Interviewer: What is the target?

Designer: A HIRAN domain-containing protein from Sphingobacteriaceae, possibly just one domain of it.

Interviewer: And the site?

Designer: A short helix, the strands beside it and several loops, with both hydrophobic and polar patches.

Interviewer: The target's sequence is: MGGGGGKKYSRVHKPYTSPLREEPQVKTGSLFNEDDDCAKINFIDILQNVNSQEISSIHIGEILRVILSNSNRGTTVTVVNNEGNICGYLISPEAIKLIECLQKKVQYCAKVLRILDRTITVQIFKRN

The starting design, a 76-residue minibinder, is: GKKLAKIIAKYFFNILEYFIYYNKFPKYYNKRYRRRMIRQMLKLYKKAKKKGIFKFLSRKEKKELRKLVKELIKLQ

Backbone model:
């Protein structure tokens, strides 16, 4: 992944940093959400790494919270209950969209839709 | 910015490692769902690479990322 830094790179295949339209670079505050409408994020996901002891405390219809958690290995998208106890993690491509919005302090809910054979399905949406 | 790009890149590492090394638990994913997830991951990888999200990774991290992506393609 070398290459292309500095000034504009022309019409060729390595469009790295440039000051014109050919200055492709990481857009501040809008890496995956072109319009950055965090309120439109709504998807269904499966909780990962659910503690088996926590399954008994989780109920269908329960509203859990989604947070960014930091550790030495990096950032995780973590689902917690109202006491702050970890219920599971979002490990999916859809959760990547949440990271930008969570950094902007937008709050999200994880509503428990289904619990089947230790699989917990949640709906992720913006907290009003 | 640069901080957000690093967070997304590290998160991307985490889900690749999880998907590749812990995907031995098929009760979490049936085969069709797993293939769909892999396709989505590769699409997002290509988009993130095009947007320069990985440029802040070290040389070692970039090499490991490419290894993980190759392993993901094998699982497809």
């Amino acid at each position: 992944m070398g290459g292309g830094g500095g000034k504009k790179y022309s019409r060729v295949h390595k469009p790295y940093t440039s000051p014109l339209r050919e200055e492709p670079q990481v857009k501040t505050g809008s890496l995956f959400n072109e319009d950055d409408d965090c309120a439109k994020i709504n998807f269904i996901d499966i909780l990962q790494n659910v503690n088996s002891q926590e399954i008994s405390s989780i109920h269908i219809g329960e509203i859990l919270r989604v947070i960014l958690s930091n550790s030495n290995r990096g950032t995780t998208v973590t689902v917690v209950n109202n006491e702050g106890n970890i219920c599971g993690y979002l490990i999916s491509p859809e959760a990547i969209k949440l990271i930008e919005c969570l950094q902007k302090k937008v709050q999200y809910c994880a509503k428990v839709l289904r619990i089947l054979d230790r699989t917990i399905t949640v709906q992720i949406f913006k907290r009003n | 910015g640069k901080k957000l790009a690093k967070i997304i890149a590290k998160y991307f590492f985490n889900i690749l490692e999880y998907f590749i090394y812990y995907n031995k638990f098929p009760k979490y994913y049936n085969k069709r769902y797993r293939r769909r997830m892999i396709r989505q991951m590769l699409k997002l990888y290509k988009k993130a690479k095009k947007k320069g999200i990985f440029k802040f990774l070290s040389r070692k991290e970039k090499k490991e990322l490419r290894k993980l992506v190759k392993e993901l393609i094998k699982l497809q």

How do they meet?

Designer: The binder's first helix lies against target Ile91, Ile96 and Ile99, and its second against Pro93 and Phe32. Every structure and binding effect here is computed, not measured. Changes are always in the binder, and each mutant is compared with the reference, the best design so far.

Interviewer: In the model, do serine in place of Gly1 and methionine in place of Leu44 tighten or loosen the complex?

Designer: Neither; the modelled complex is about as tight. Ser1 has no lasting contact. Met44, in the second helix, stays on target Pro93 and trades Phe32 for Ile96, one hydrophobic partner for another.

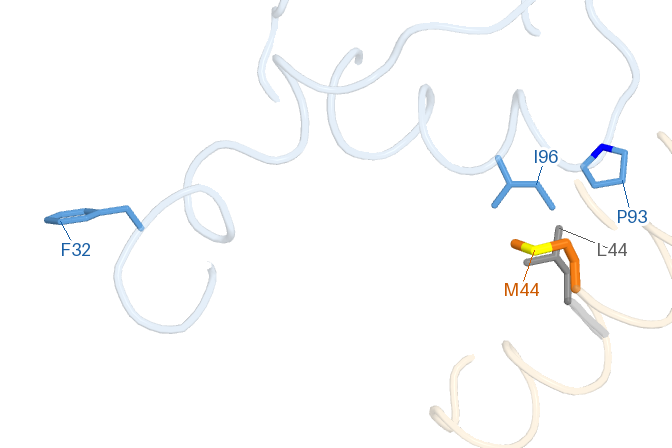
Methionine (orange) in place of Leu44 (gray), with target Phe32, Pro93 and Ile96 (blue). The close-ups each come from a single predicted structure, whose polar contacts are dashed; some don't hold up in repeat predictions, and the text doesn't count them.

Interviewer: Tell me whether aspartate in place of Leu44, with tryptophan in place of Ile53, affects binding.

Designer: It seems to: predicted binding weakens, and no reliable pose emerges. Both original residues touch target Phe32. A charge on that greasy patch or an oversized ring could be responsible.

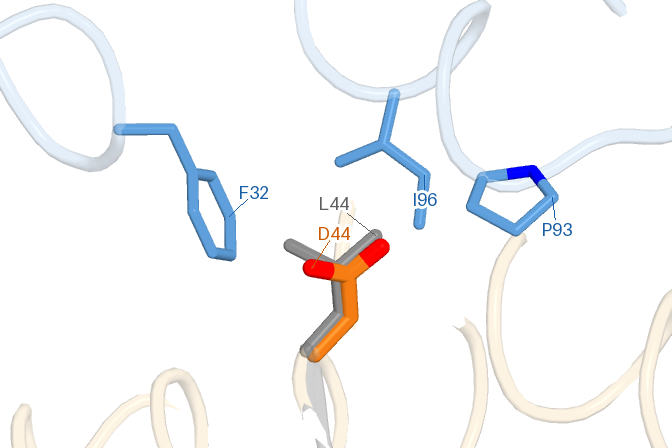
Aspartate in place of Leu44, overlaid on the reference pose, with target Phe32, Pro93 and Ile96.

Interviewer: Do glutamine in place of Tyr28 and arginine in place of Tyr33 weaken or strengthen the association?

Designer: They strengthen it greatly in the prediction, making this the reference. Both tyrosines only graze the target. Gln28, in a loop, rests against target Ile46 and hydrogen-bonds to Gln48 and Thr119. Arg33, in the second helix, bonds to target Ile44's backbone and forms a salt bridge with Asp45, which binder Tyr29 now also reaches. Together they apparently supply the partners this polar patch needs.

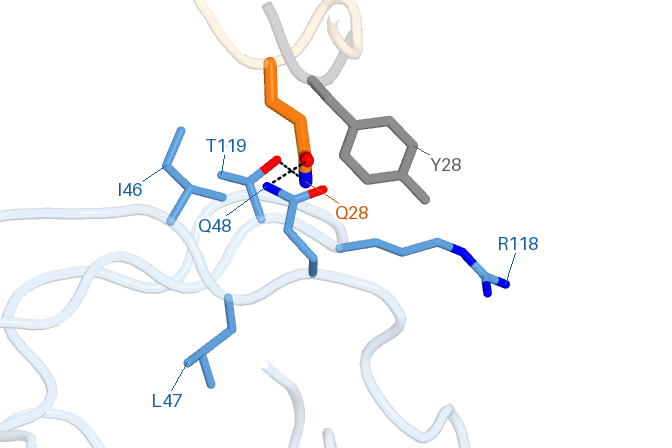
Glutamine in place of Tyr28, with target Ile46, Gln48 and Thr119.

Interviewer: Is complex formation favoured or disfavoured by valine in place of Ile7 and asparagine in place of Lys55?

Designer: Neither, by the prediction. The smaller valine still meets target Thr75 from the first helix, and loop position 55 has no steady partner either way.

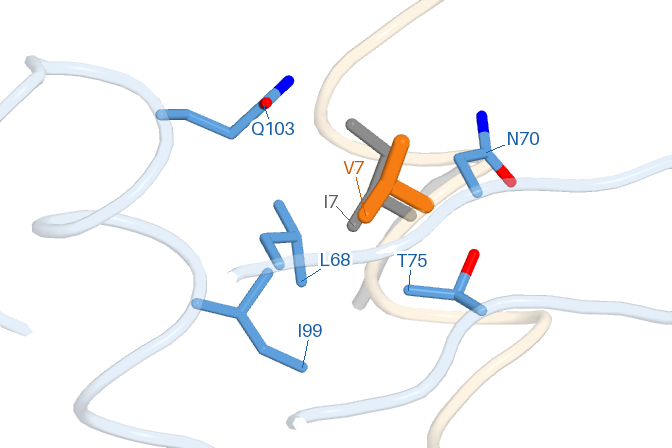
Valine in place of Ile7, with target Thr75, Ile99 and Gln103.

Interviewer: Would you expect proline in place of Lys2 and leucine in place of Asn14 to help engagement?

Designer: Yes, they should help, and the reference now gains both. Position 2 stays off the target. Position 14, in the first helix, exchanges a hydrogen bond to target Thr75's backbone for packing against Ile91, while binder Leu4 and Ile7 gain target Ile99. Better hydrophobic coverage is a plausible cause, though proline may contribute.

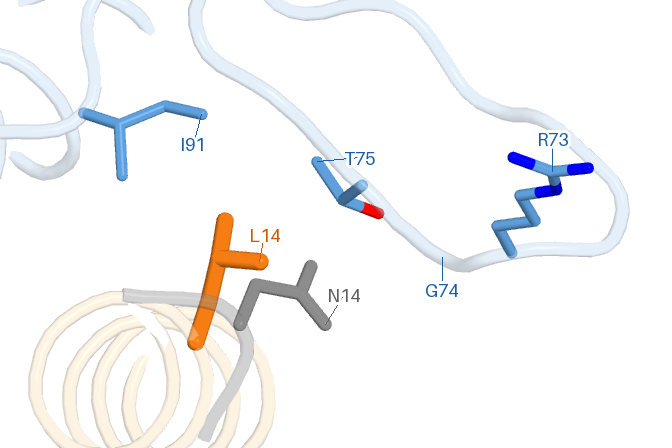
Leucine in place of Asn14, with target Thr75 and Ile91.

Interviewer: Do leucine in place of Ile8 and methionine in place of Leu44 tighten or loosen the modelled complex?

Designer: They loosen it. Position 8, in the first helix, keeps target Ile99 but moves from Leu31 to Phe32, and the binder shifts. Met44 retains leucine's partners and adds Phe32, so I suspect the altered branching at position 8.

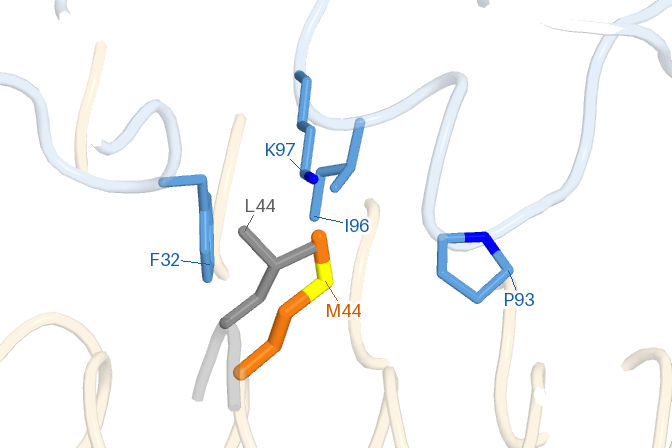
Methionine in place of Leu44, with target Phe32, Pro93, Ile96 and Lys97.

Interviewer: Tell me whether threonine in place of Ile15, with methionine in place of Leu44, affects binding.

Designer: It doesn't appear to in the model. Threonine, branched like isoleucine, keeps the first helix against target Ile91, Ser92 and Ile96, and Met44 again adds Phe32. Binder Arg33 loses its salt bridge without evident net cost.

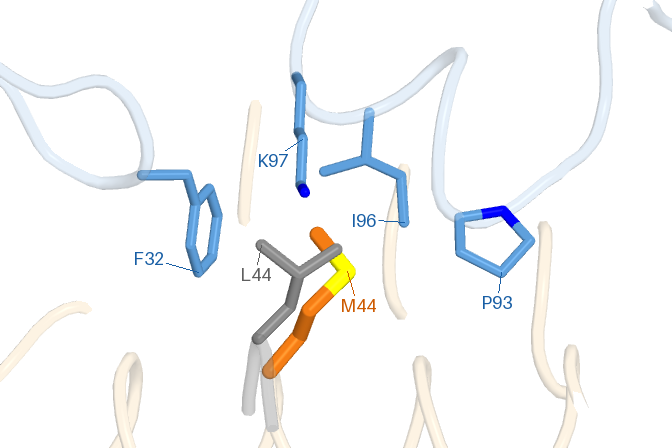
Methionine in place of Leu44, with target Phe32, Pro93, Ile96 and Lys97.

Interviewer: Do methionine in place of Leu44 and aspartate in place of Lys51 weaken or strengthen the association?

Designer: They are predicted to weaken it. Met44 preserves its contacts, but Asp51, late in the second helix, gives up lysine's hold on target Ser30 and Leu31. That target loop continues into an acidic stretch, which might repel a short, negative side chain.

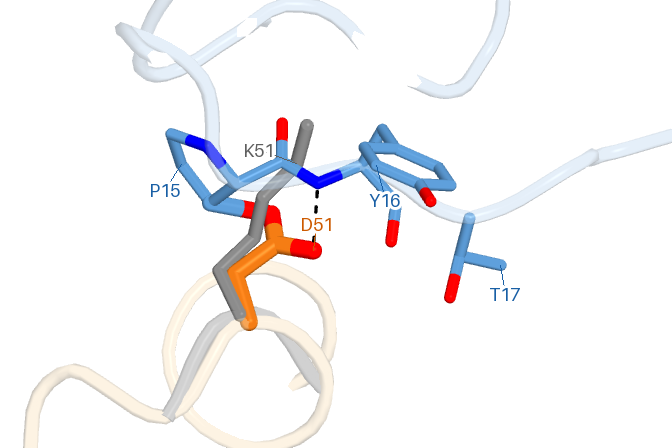
Aspartate in place of Lys51, the old binder overlaid on the new pose, with target Pro15, Tyr16 and Thr17.

Interviewer: Is complex formation favoured or disfavoured by leucine in place of Ile8 and asparagine in place of Tyr18?

Designer: Disfavoured, the model says. Leu8 again swaps target Leu31 for Phe32. Asn18, in the first helix, still touches target Ile91 but loses tyrosine's hydrogen bond to Gln48, presumably lacking the reach. Either change could matter.

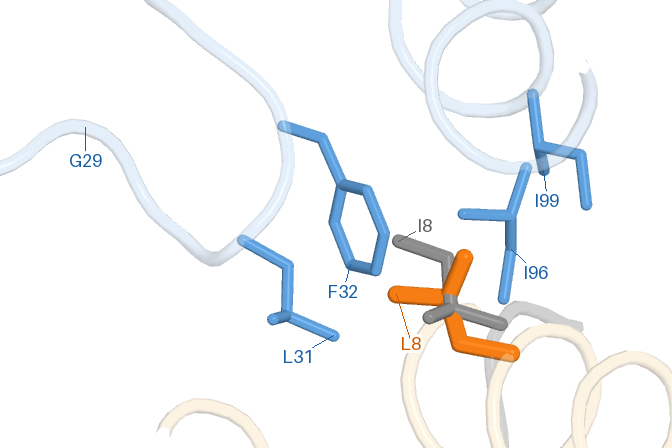
Leucine in place of Ile8, with target Leu31, Phe32 and Ile99.

Interviewer: Would you expect valine in place of Leu14 and histidine in place of Phe25 to help engagement?

Designer: No, they should hinder it severely, and the binder's position becomes uncertain. Valine is shorter, suits helices less and may miss target Ile91. Loop residue Phe25 has no stable target contact, but could support the binder's fold.

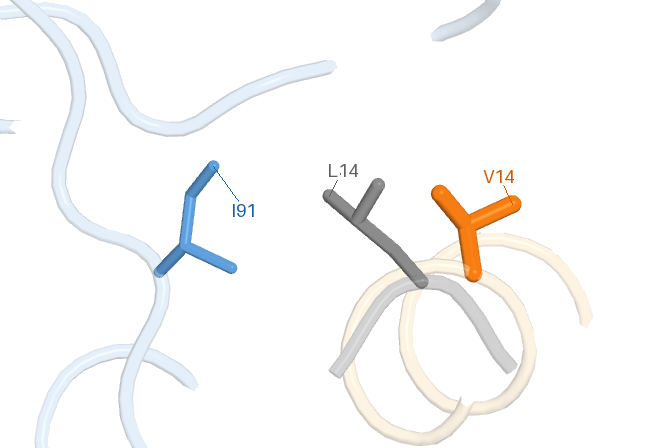
Valine in place of Leu14, overlaid on the reference pose, with target Ile91.

Interviewer: In the model, do isoleucine in place of Tyr11 and phenylalanine in place of Tyr18 tighten or loosen the complex?

Designer: They loosen it sharply. Tyr11, in the first helix, hydrogen-bonds to the backbone of target Val77 and Leu90, and Tyr18 to Gln48. Neither replacement has a hydroxyl. The binder slides, bringing Ile11 to target Leu68 and Phe18 to Arg73, which suggests those bonds help position the helix.

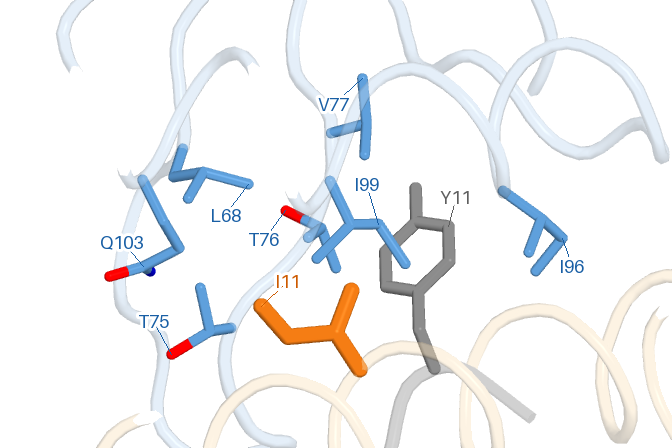
Isoleucine in place of Tyr11, with target Leu68, Thr75, Val77 and Ile99.

Interviewer: Tell me whether isoleucine in place of Gln28, with histidine in place of Lys51, affects binding.

Designer: It seems to: predicted binding weakens greatly, with no trustworthy pose. Isoleucine cannot make glutamine's hydrogen bond to target Gln48, and histidine may fit poorly beside Ser30 and Leu31. Their effects can't be separated.

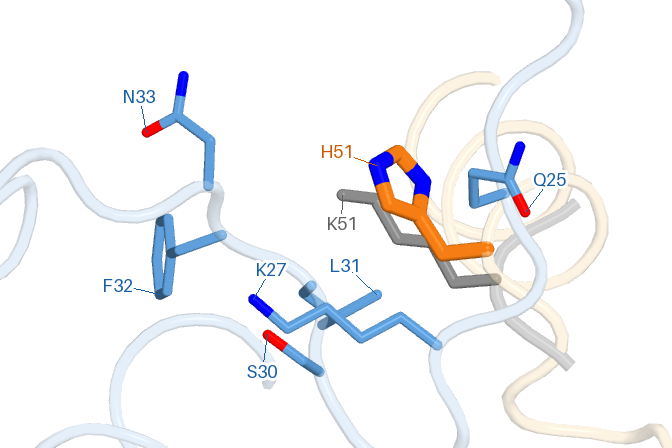
Histidine in place of Lys51, overlaid on the reference pose, with target Ser30, Leu31 and Phe32.

Interviewer: Do leucine in place of Phe12 and asparagine in place of Met37 weaken or strengthen the association?

Designer: They weaken it markedly in the prediction. Leu12, in the first helix, still meets target Ile96, while Asn37, in the second, keeps Pro93 but loses Ser92. The binder shifts and sheds contacts elsewhere, perhaps because smaller side chains underfill the interface.

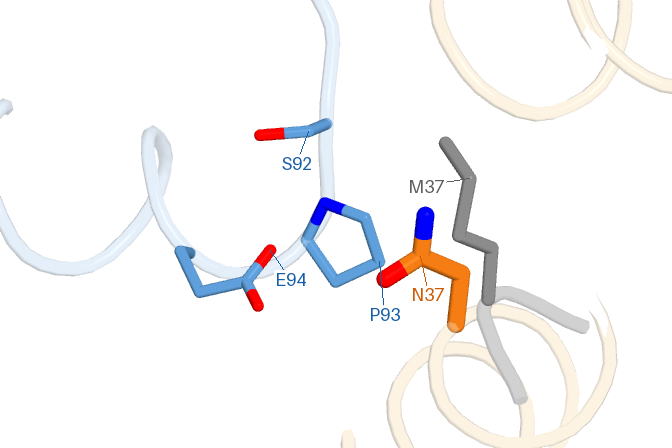
Asparagine in place of Met37, with target Ser92, Pro93 and Glu94.

Interviewer: Is complex formation favoured or disfavoured by phenylalanine in place of Tyr11 and isoleucine in place of Gln40?

Designer: Disfavoured, as computed. Phe11 stays among hydrophobic target residues but forfeits the backbone hydrogen bonds. Ile40, in the second helix, keeps target Pro93 and loses the bond to Glu94. New salt bridges from binder Arg33 and Arg36 to Glu94 apparently don't compensate.

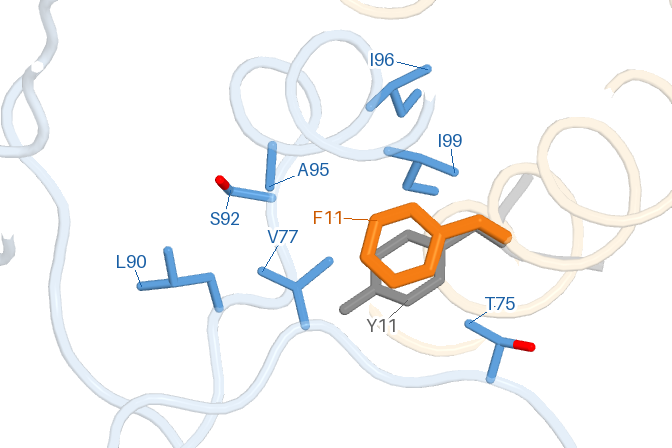
Phenylalanine in place of Tyr11, with target Val77, Leu90, Ile96 and Ile99.

Interviewer: Would you expect proline in place of Lys51 and methionine in place of Ile53 to help engagement?

Designer: No, they should hinder it badly. Pro51 lets go of target Ser30 and Leu31, and Met53, in the following loop, keeps Leu31 but loses Gly29. Proline may distort the helix end; contacts along the binder's first helix suffer too.

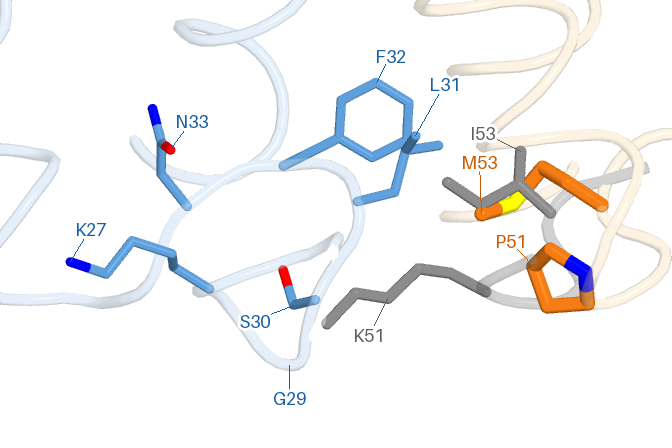
Proline in place of Lys51 and methionine in place of Ile53, with target Gly29, Ser30 and Leu31.

Interviewer: Do glutamate in place of Lys50 and arginine in place of Lys51 tighten or loosen the modelled complex?

Designer: Neither, appreciably. Position 50 stays clear of the target. Arg51 leaves target Ser30 and Leu31 and merely brushes Phe32 and Asn33, so a long, positive side chain may matter more than lysine's exact contacts.

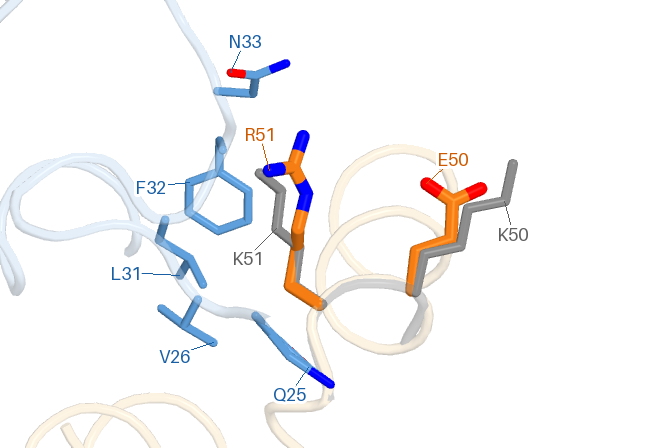
Glutamate in place of Lys50 and arginine in place of Lys51, the old binder overlaid on the new pose, with target Leu31, Phe32 and Asn33.

Interviewer: Tell me whether leucine in place of Gln28, with tyrosine in place of Arg33, affects binding.

Designer: It seems to: predicted binding weakens. Leu28 loses target Ile46 and Gln48, Tyr33 loses Ile44 and Asp45, and binder Tyr29's bond to Asp45 goes too. Dismantling that polar network probably explains it.

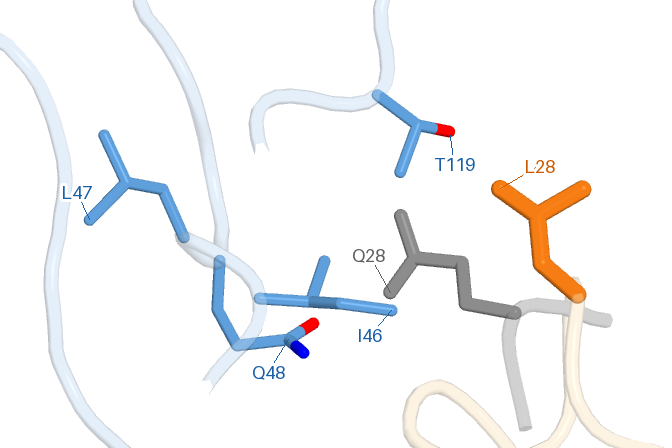
Leucine in place of Gln28, with target Ile46, Gln48 and Thr119.

Interviewer: Do serine in place of Tyr29 and valine in place of Met37 weaken or strengthen the association?

Designer: They weaken it greatly in the model, which finds no convincing pose. Tyr29 reaches from its loop to target Asp45 and Ile46, and Met37 covers Ser92 and Pro93. Both replacements may be too short.

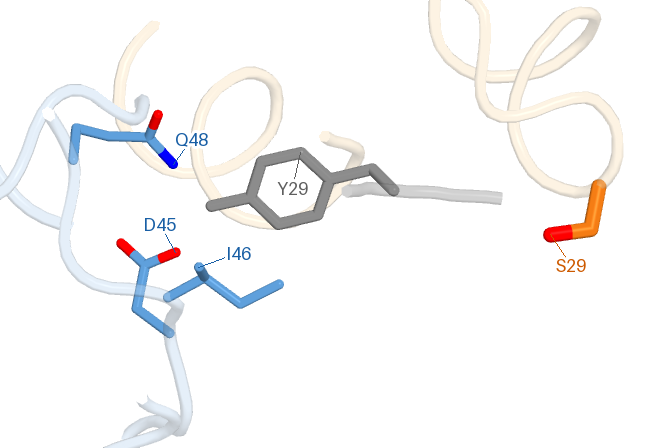
Serine in place of Tyr29, overlaid on the reference pose, with target Asp45, Ile46 and Gln48.

Interviewer: Which design is best overall?

Designer: The reference carrying Pro2, Leu14, Gln28 and Arg33. Its predicted binding is far better than the start's, and its interface is confidently modelled.

Its sequence is: GPKLAKIIAKYFFLILEYFIYYNKFPKQYNKRRRRRMIRQMLKLYKKAKKKGIFKFLSRKEKKELRKLVKELIKLQ

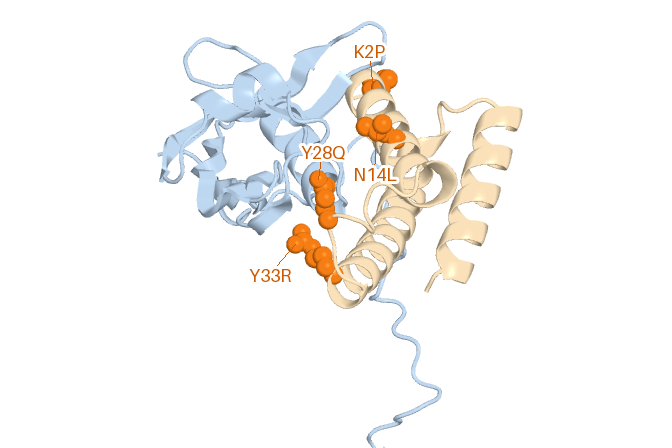
The final complex, with the target pale blue, the binder pale orange and side chains differing from the start as orange spheres.

Interviewer: What does this target want from a binder?

Designer: The predictions favour hydrophobic cover for target Leu31, Ile91, Pro93, Ile96 and Ile99, from binder Ile8, Phe12, Leu14, Met37, Ile53 and leucine or methionine at 44. They favour tyrosines at binder positions 11 and 18, whose hydroxyls can bond to the target's backbone and Gln48, and binder Gln28, Tyr29 and Arg33 facing the target stretch from Ile44 to Gln48. Binder position 51 seems to prefer lysine or arginine, while 7 and 15 tolerate smaller branched residues.

Since the changes come in pairs, individual roles remain inferences. Still, the predictions argue against removing those hydrogen-bonding groups, shortening binder residues 14, 29 or 37, using leucine at 8, placing aspartate at 44 or 51, or putting proline at 51.